Researcher: A tyrosine flanked by two arginines sits on a helix at this site on bacterial 7-cyano-7-deazaguanine synthase.

The target sequence is: MKYIILLSGGLDSAVNLAVASKEGEVVCALFFDYGQKARYRERFSAESLSKHYGCRLETIELPWLKEITDTALVEPDAHIPDVTADTLPEDVSAVWVPNRNGVFIAIAAAHAESMGADAVVAGFNREEGAIFPDNSPEFRKAAEAALGYSTLSGVKLVAFTENMDKKEIVGEGRKLGVPFDFIWPCYRGGETPCGKCESCVRYKRAME

The starting binder is: VFSEEQLKALKEALENKDFSELFTLMMKIKMAVKESEDDDEEEKERVIEVFSAIIDALEEYDDVDEEDIEVFEEILEALQ

Predicted complex (target, then binder):
Amino acid sequence: MKYIILLSGGLDSAVNLAVASKEGEVVCALFFDYGQKARYRERFSAESLSKHYGCRLETIELPWLKEITDTALVEPDAHIPDVTADTLPEDVSAVWVPNRNGVFIAIAAAHAESMGADAVVAGFNREEGAIFPDNSPEFRKAAEAALGYSTLSGVKLVAFTENMDKKEIVGEGRKLGVPFDFIWPCYRGGETPCGKCESCVRYKRAME
Amino acid sequence: VFSEEQLKALKEALENKDFSELFTLMMKIKMAVKESEDDDEEEKERVIEVFSAIIDALEEYDDVDEEDIEVFEEILEALQ
């Protein structure tokens, strides 16, 4: 099976890349720059991962998405919250980007049909699927059904890790030999993960 | 580790406002310097001087915010 993968440089996308590379051929990885604070570091990580697995990487720039979004991920004046394991949010938080995965999947499906790929791979997980509606198994199924109408080739939507929590995903990544040094988990950019944003806290707990 | 070709690439990325390429080049140079077995302090100091100049130049760009500059500053701090 031939895949287009959504590659953010984070844990979930890295593990889905490893699974897709083992199960078939990754024709292209797509990195989305929508003005997120971590965009430079994420792209660096995505490049490292795509090189490791021998697939090409394309960057898709979506500057308009930043202009309609005022979340802490993109807004210069909005602070990304500091959290602990006890204060992790249980609903959509300051980091929500409206319909982000819907936008990404639509673009990736166009690339998949154009490039002769059979499926789009998304890095969904069980924990985020319970919080972010555009990460849920229900969303994935509905989005795939829509692609059955909107694409001539009937592009599929696959999420190998959608029923896994972060700890299970780390375990799968270790089993598959994923280069964890290439993973960037942080909502902030820079040289080292901040250790205190929601993503860092979830990642650190999963690596324990 | 740090060549005239890399310096030219850094200058070109900066002039073209290709900040993603600039970041990637700086990260690769930083990694090569830190992984070098020769421990060349003179070359390390030369890289620090070039990165400092790049950050100073970024501060003069109207369309680069402080949070983006901090991302590049962290690369320089990792060498010091």
């Amino acid at each position: 099976m031939k895949y287009i993968i959504l590659l953010s440089g984070g844990l979930d996308s890295a593990v889905n890349l490893a699974v897709a590379s083992k199960e078939g051929e990754v024709v292209c990885a797509l990195f989305f720059d929508y003005g997120q604070k971590a965009r430079y570091r994420e792209r660096f990580s995505a490049e490292s991962l795509s090189k490791h697995y021998g697939c090409r990487l394309e960057t898709i720039e979506l500057p308009w998405l930043k202009e309609i979004t005022d979340t802490a991920l993109v807004e210069p004046d909005a602070h990304i919250p500091d959290v602990t394991a006890d204060t992790l949010p249980e609903d959509v938080s300051a980091v929500w980007v409206p319909n982000r995965n819907g936008v990404f999947i639509a673009i990736a499906a166009a690339h998949a049909e154009s490039m002769g790929a059979d499926a789009v791979v998304a890095g969904f997980n069980r924990e985020e699927g319970a919080i972010f509606p555009d990460n849920s198994p229900e969303f994935r199924k509905a989005a795939e059904a829509a692609l059955g109408y909107s694409t001539l080739s009937g592009v599929k939507l696959v999420a190998f890790t959608e029923n896994m929590d972060k700890k299970e995903i780390v375990g799968e990544g270790r089993k598959l030999g994923v280069p964890f040094d290439f993973i960037w988990p942080c909502y902030r950019g820079g040289e080292t993960p901040c250790g205190k944003c929601e993503s860092c806290v979830r990642y650190k707990r999963a690596m324990e | 580790v740090f060549s005239e070709e890399q310096l030219k690439a850094l200058k070109e990325a900066l002039e073209n406002k290709d900040f993603s390429e600039l970041f990637t080049l700086m990260m690769k140079i930083k990694m090569a310097v830190k992984e070098s077995e020769d421990d060349d302090e003179e070359e390390k100091e030369r890289v620090i001087e070039v990165f400092s100049a790049i950050i100073d130049a970024l501060e003069e760009y109207d369309d680069v915010d402080e949070e983006d500059i901090e991302v590049f500053e962290e690369i320089l701090e990792a060498l010091q």

How do they meet?

Modeller: Binder helices 2 and 4 both contact that tyrosine, target Y40. Helix 2 also covers target F44, while helix 4 reaches the target's G189–E191 loop. All structures and binding effects here are judgments from computed models, not measurements.

Researcher: What does E67D+D68E do on helix 4?

Modeller: The ranking hardly moves, so the start remains the working design. The shorter D67 loses the salt bridge to target K37. The longer E68 keeps the bridge to target R39 and adds a hydrogen bond to Y40, which may compensate.

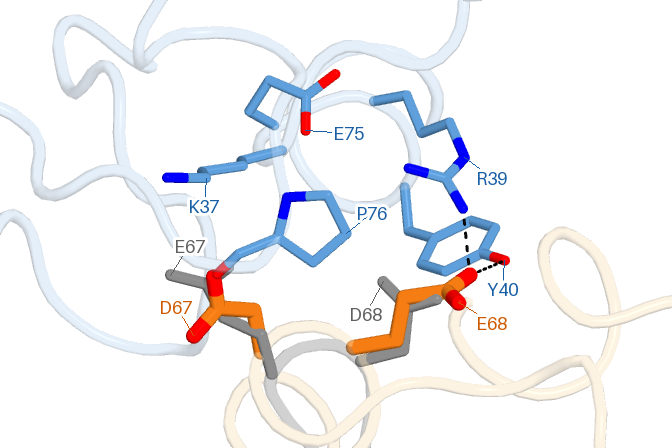
D68E and E67D near target K37, R39 and Y40, with old side chains gray, new ones orange and target residues blue. Only one of the repeated predictions is pictured each time, with dashes for its possible hydrogen bonds; the description keeps to bonds found in a majority of the models.

Researcher: And D65R+F72L+I75M, in helix 4 and the preceding loop?

Modeller: It ranks far worse. R65 brings positive charge near target K66, and L72 loses the phenylalanine's packing on Y40. M75, like the isoleucine, only grazes target E191. Binder E67 and V71 also lose contacts. Repulsion and lost packing could both contribute.

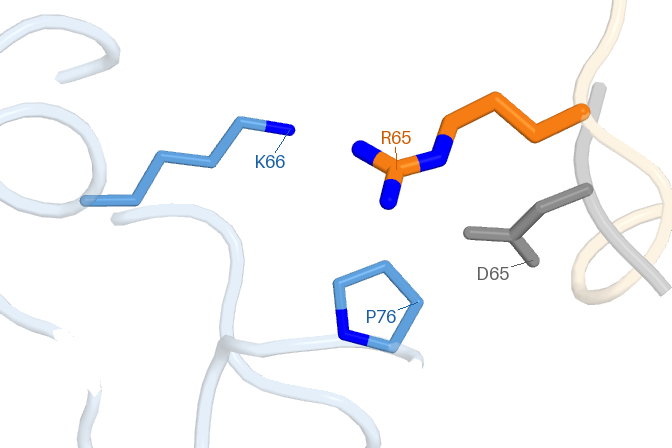
D65R with target K66 and P76.

Researcher: What about S20H+M31N on helix 2?

Modeller: This is predicted to improve binding and becomes the working design. Serine 20 touched target Y40 and hydrogen-bonded to R43. Histidine trades that bond for one to target D33 and packs against R39, Y40 and R43. N31 gives up most of the methionine's contact with F44, so the histidine is the likelier source of the gain.

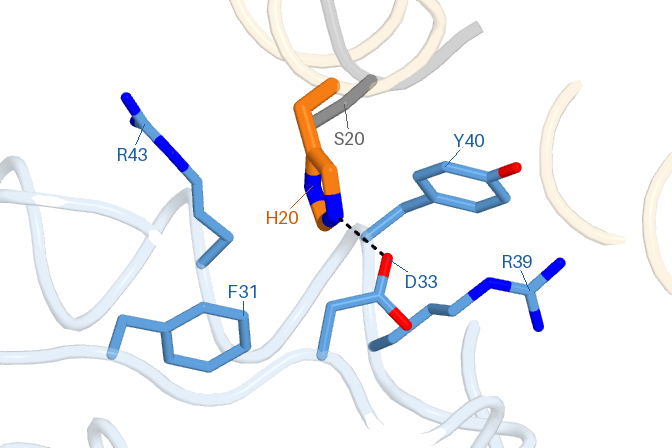
S20H among target D33, R39, Y40 and R43.

Researcher: How does H20D+D68F fare?

Modeller: The calculation strongly disfavors it, and no reliable bound arrangement emerges. Aspartate would put a negative charge where the histidine bonded to acidic target D33, and phenylalanine cannot replace the D68 salt bridge to target R39. Either could be responsible.

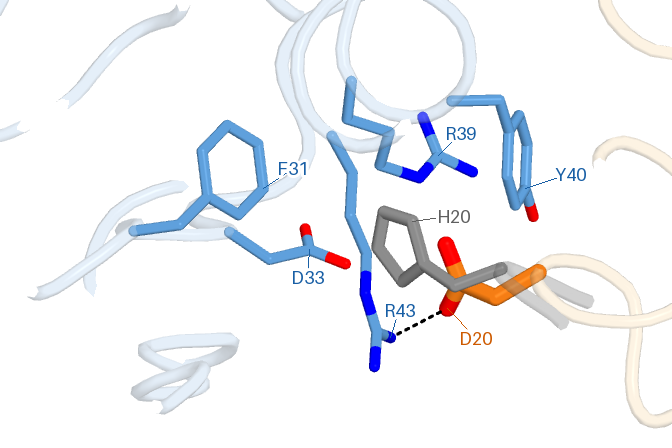
H20D with target D33, R39, Y40 and R43.

Researcher: And E67D+F72L?

Modeller: It is computed to be highly unfavorable. D67 loses target K37, L72 loses Y40, and binder K30, V71 and E74 lose packing on the target loop. E67D was tolerated alongside D68E, whereas both F72L variants fall sharply, suggesting that the aromatic ring matters.

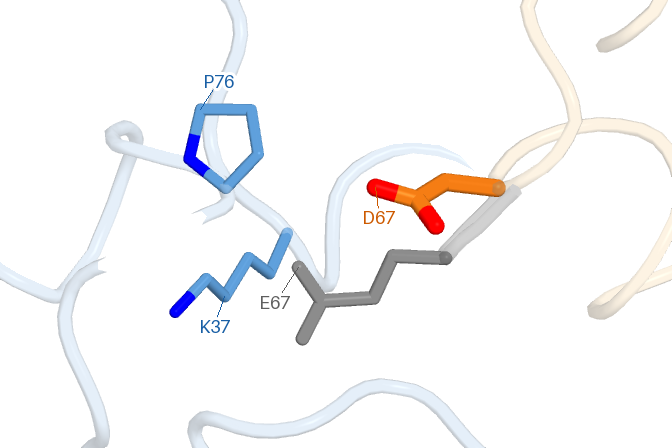
E67D with target K37 and P76.

Researcher: What happens with T24E+E67D+D68L?

Modeller: It ranks worse. On helix 2, E24 gains a salt bridge to target R43 but faces the negative charge of E47, to which the threonine hydrogen-bonded. L68 still touches Y40 but cannot pair with R39, which binder D67 and D65 take over. Binder M27, K30 and V71 lose packing, so the new bridges apparently fail to cover the costs.

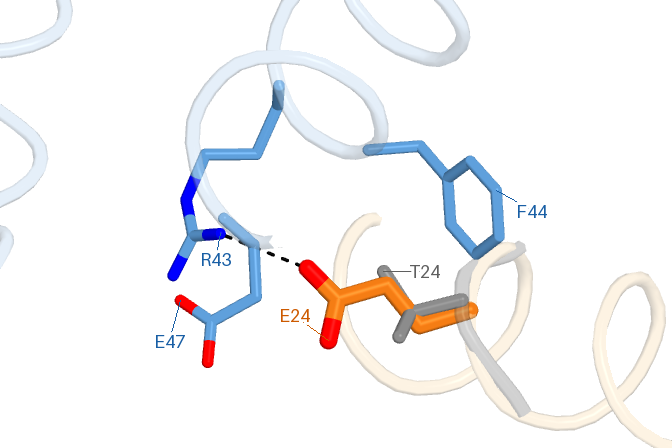
T24E beside target R43, F44 and E47.

Researcher: What about K34R+V71Q, on helices 2 and 4?

Modeller: The calculation favors it, and both replacements carry forward. Valine 71 simply rested on target G189. Glutamine contacts G189 and G190 and hydrogen-bonds to the backbone of K37 and G190. Glycines leave backbone accessible, which plausibly suits an amide. R34 only brushes target E191, which the lysine did not steadily reach, and binder E74 loses its packing on G190.

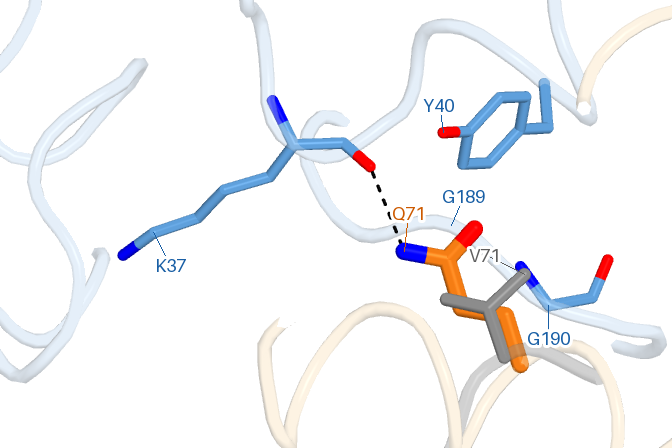
V71Q with target K37, Y40, G189 and G190.

Researcher: And H20P+F23Y+D65A?

Modeller: That is predicted to impair binding. P20 retains target Y40 and R43 but loses R39 and the D33 hydrogen bond, and proline can also strain a helix. Y23 keeps the phenylalanine's contacts with Y40, R41 and F44, while A65 gives up only a faint touch on target P76. The proline is the main suspect.

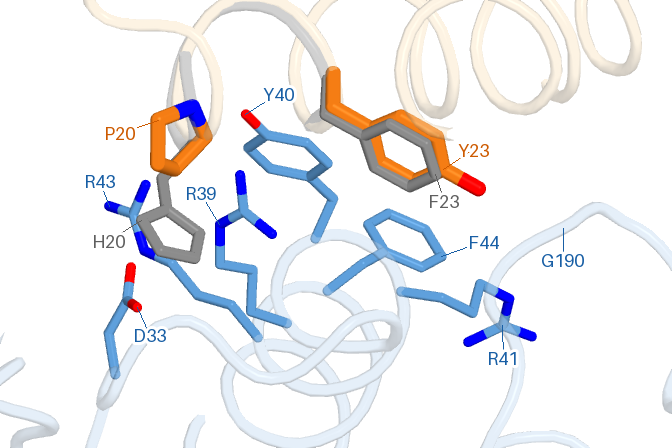
H20P and F23Y with target D33, R39, Y40, R41, R43 and F44.

Researcher: What does F19V+T24Y do on helix 2?

Modeller: The calculation is essentially indifferent, so the working design stands. V19 still meets target Y40. Y24 keeps the threonine's contact with F44, packs on E47 and hydrogen-bonds to target K51. However, binder K28 loses its bridge to E47 and Q71 its bond to G190, so gains and losses may cancel.

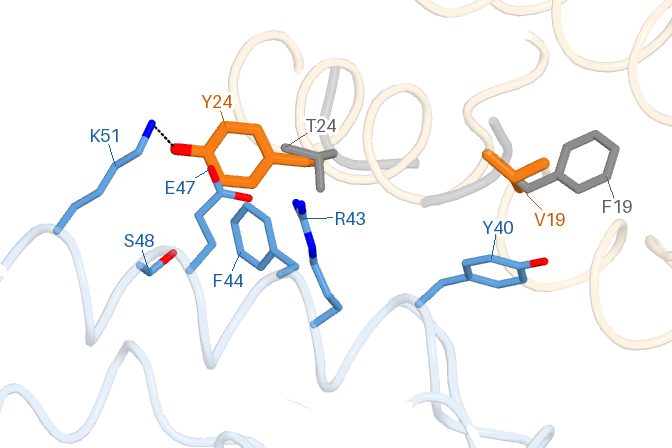
T24Y and F19V with target Y40, F44, E47 and K51.

Researcher: And F19Y+T24S+K28T on the same helix?

Modeller: It is computed to be favorable, and all three join the working design. Y19 preserves packing on target Y40. S24 exchanges the threonine's F44 contact for a hydrogen bond to E47, while T28 gives up the lysine's salt bridge to that glutamate. Binder R34 now forms a bridge with target E191. The new polar contacts may help, but no replacement can be singled out.

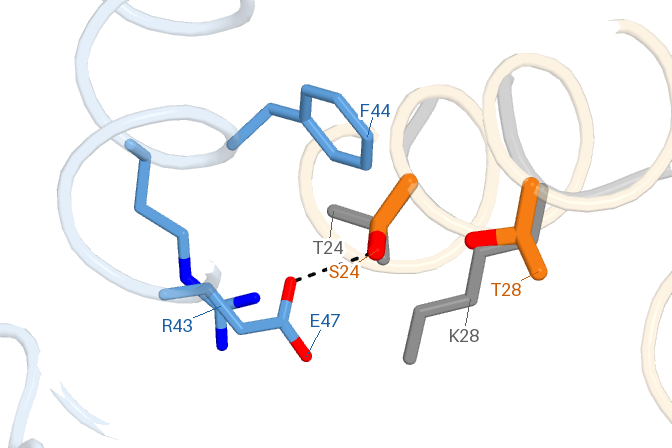
T24S and K28T near target R43, F44 and E47.

Researcher: What about E45Q+S52T on helix 3?

Modeller: It ranks about level and is not kept. Neither position has a steady target contact before or after.

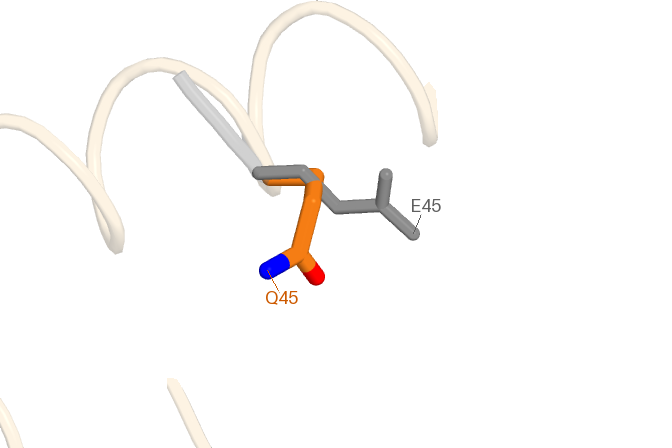
E45Q, with no target residue close enough to draw.

Researcher: And E21D+E42G?

Modeller: Predicted binding is about unchanged, so neither carries forward. On helix 2, D21 turns a glancing contact with target R43 into a salt bridge, but lies near target E47, where repulsion may offset it. Position 42, on helix 3, stays off the interface.

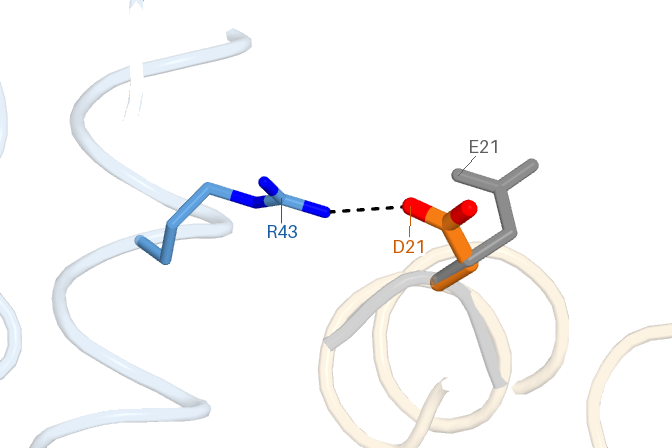
E21D with target R43.

Researcher: How about S3T+E42G?

Modeller: The calculation shows no real preference, and the working design stays. Neither binder loop position 3 nor position 42 engages the target. The R34 bridge to target E191 disappears, hinting that it is dispensable.

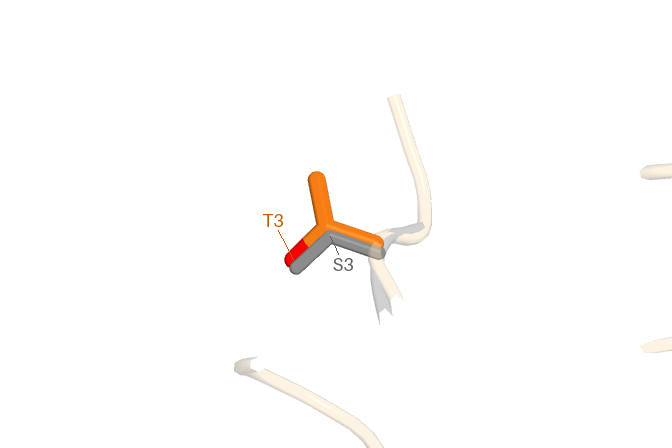
S3T, with no target residue near enough to show.

Researcher: What does F23G+E74D do?

Modeller: It is predicted to impair binding severely, leaving no trustworthy placement of the binder. Glycine removes the ring that spanned target Y40, R41 and F44, and tends to loosen helices. On helix 4, aspartate may be too short for the glutamate's hydrogen bond to the target E191 backbone. Losing the ring seems more damaging, though the effects are not separated.

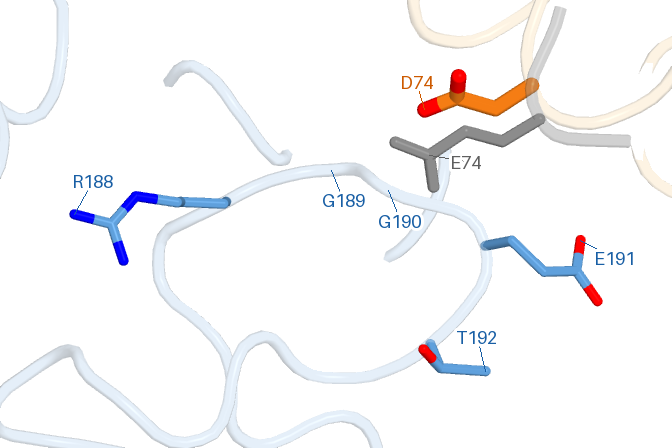
E74D beside target G189, G190 and E191.

Researcher: And I75H+A78N, near the end of helix 4?

Modeller: This variant ranks much worse. H75 still only skims target E191, and N78 packs on it as the alanine did. Binder Q71 loses packing on G190 while E74 gains some. These shifts do not explain so large a drop.

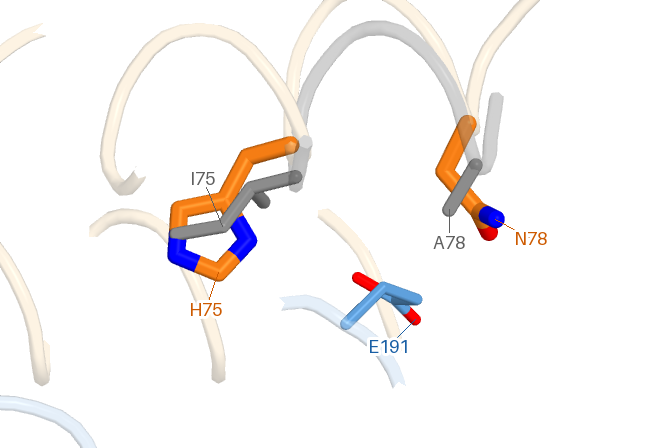
A78N and I75H with target E191.

Researcher: What about K17R+E37P+E67D?

Modeller: It ranks much the same and is not adopted. Binder loop positions 17 and 37 make no steady target contact either way. D67 weakens the contact with target K37, apparently at little cost.

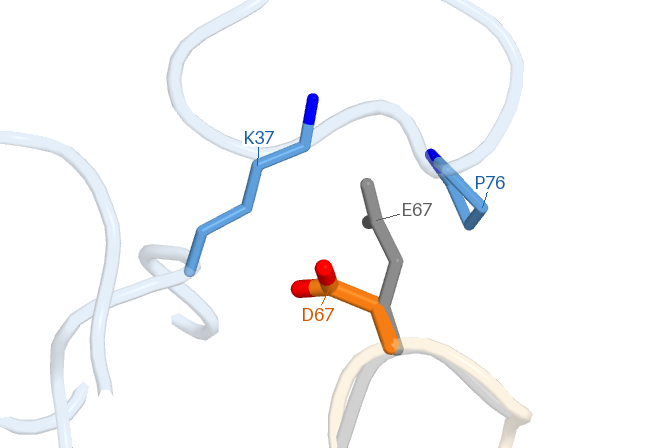
E67D near target K37 and P76.

Researcher: Which design comes out best overall?

Modeller: The one carrying F19Y+S20H+T24S+K28T+M31N+K34R+V71Q. It ranks far better than the start, with a confidently predicted interface.

Its sequence is: VFSEEQLKALKEALENKDYHELFSLMMTIKNAVRESEDDDEEEKERVIEVFSAIIDALEEYDDVDEEDIEQFEEILEALQ

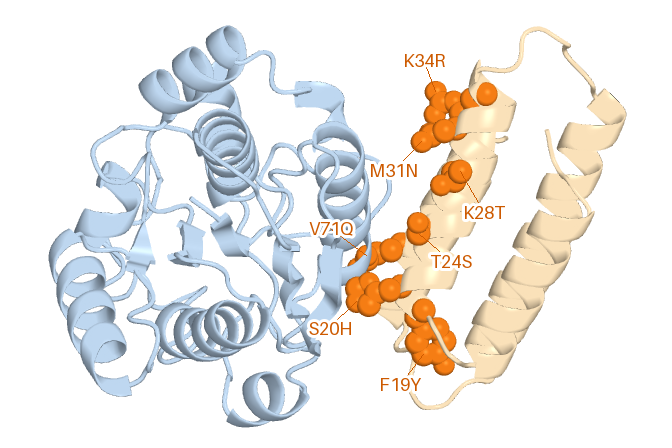
The final complex, with the target pale blue, the binder pale orange and side chains that differ from the start as orange spheres.

Researcher: What does this target want from a binder?

Modeller: The predictions favor surrounding target Y40 with binder F23 and F72, supported by Y19, with F23 and M27 also covering target R41 and F44. Around that core they favor polar partners: histidine at 20 for target D33, a small hydroxyl at 24 for E47, an acid at 68 for R39, and glutamine at 71 for exposed backbone. Binder K30, E74 and A78 meet target E191, while positions 19 and 67 appear more forgiving.

They disfavor variants that remove the ring at 23 or 72, put aspartate or proline at 20, make 68 hydrophobic, or pair histidine at 75 with asparagine at 78. Like charges near target E47 or K66 also look best avoided. Each of these preferences is inferred from replacements made in combination.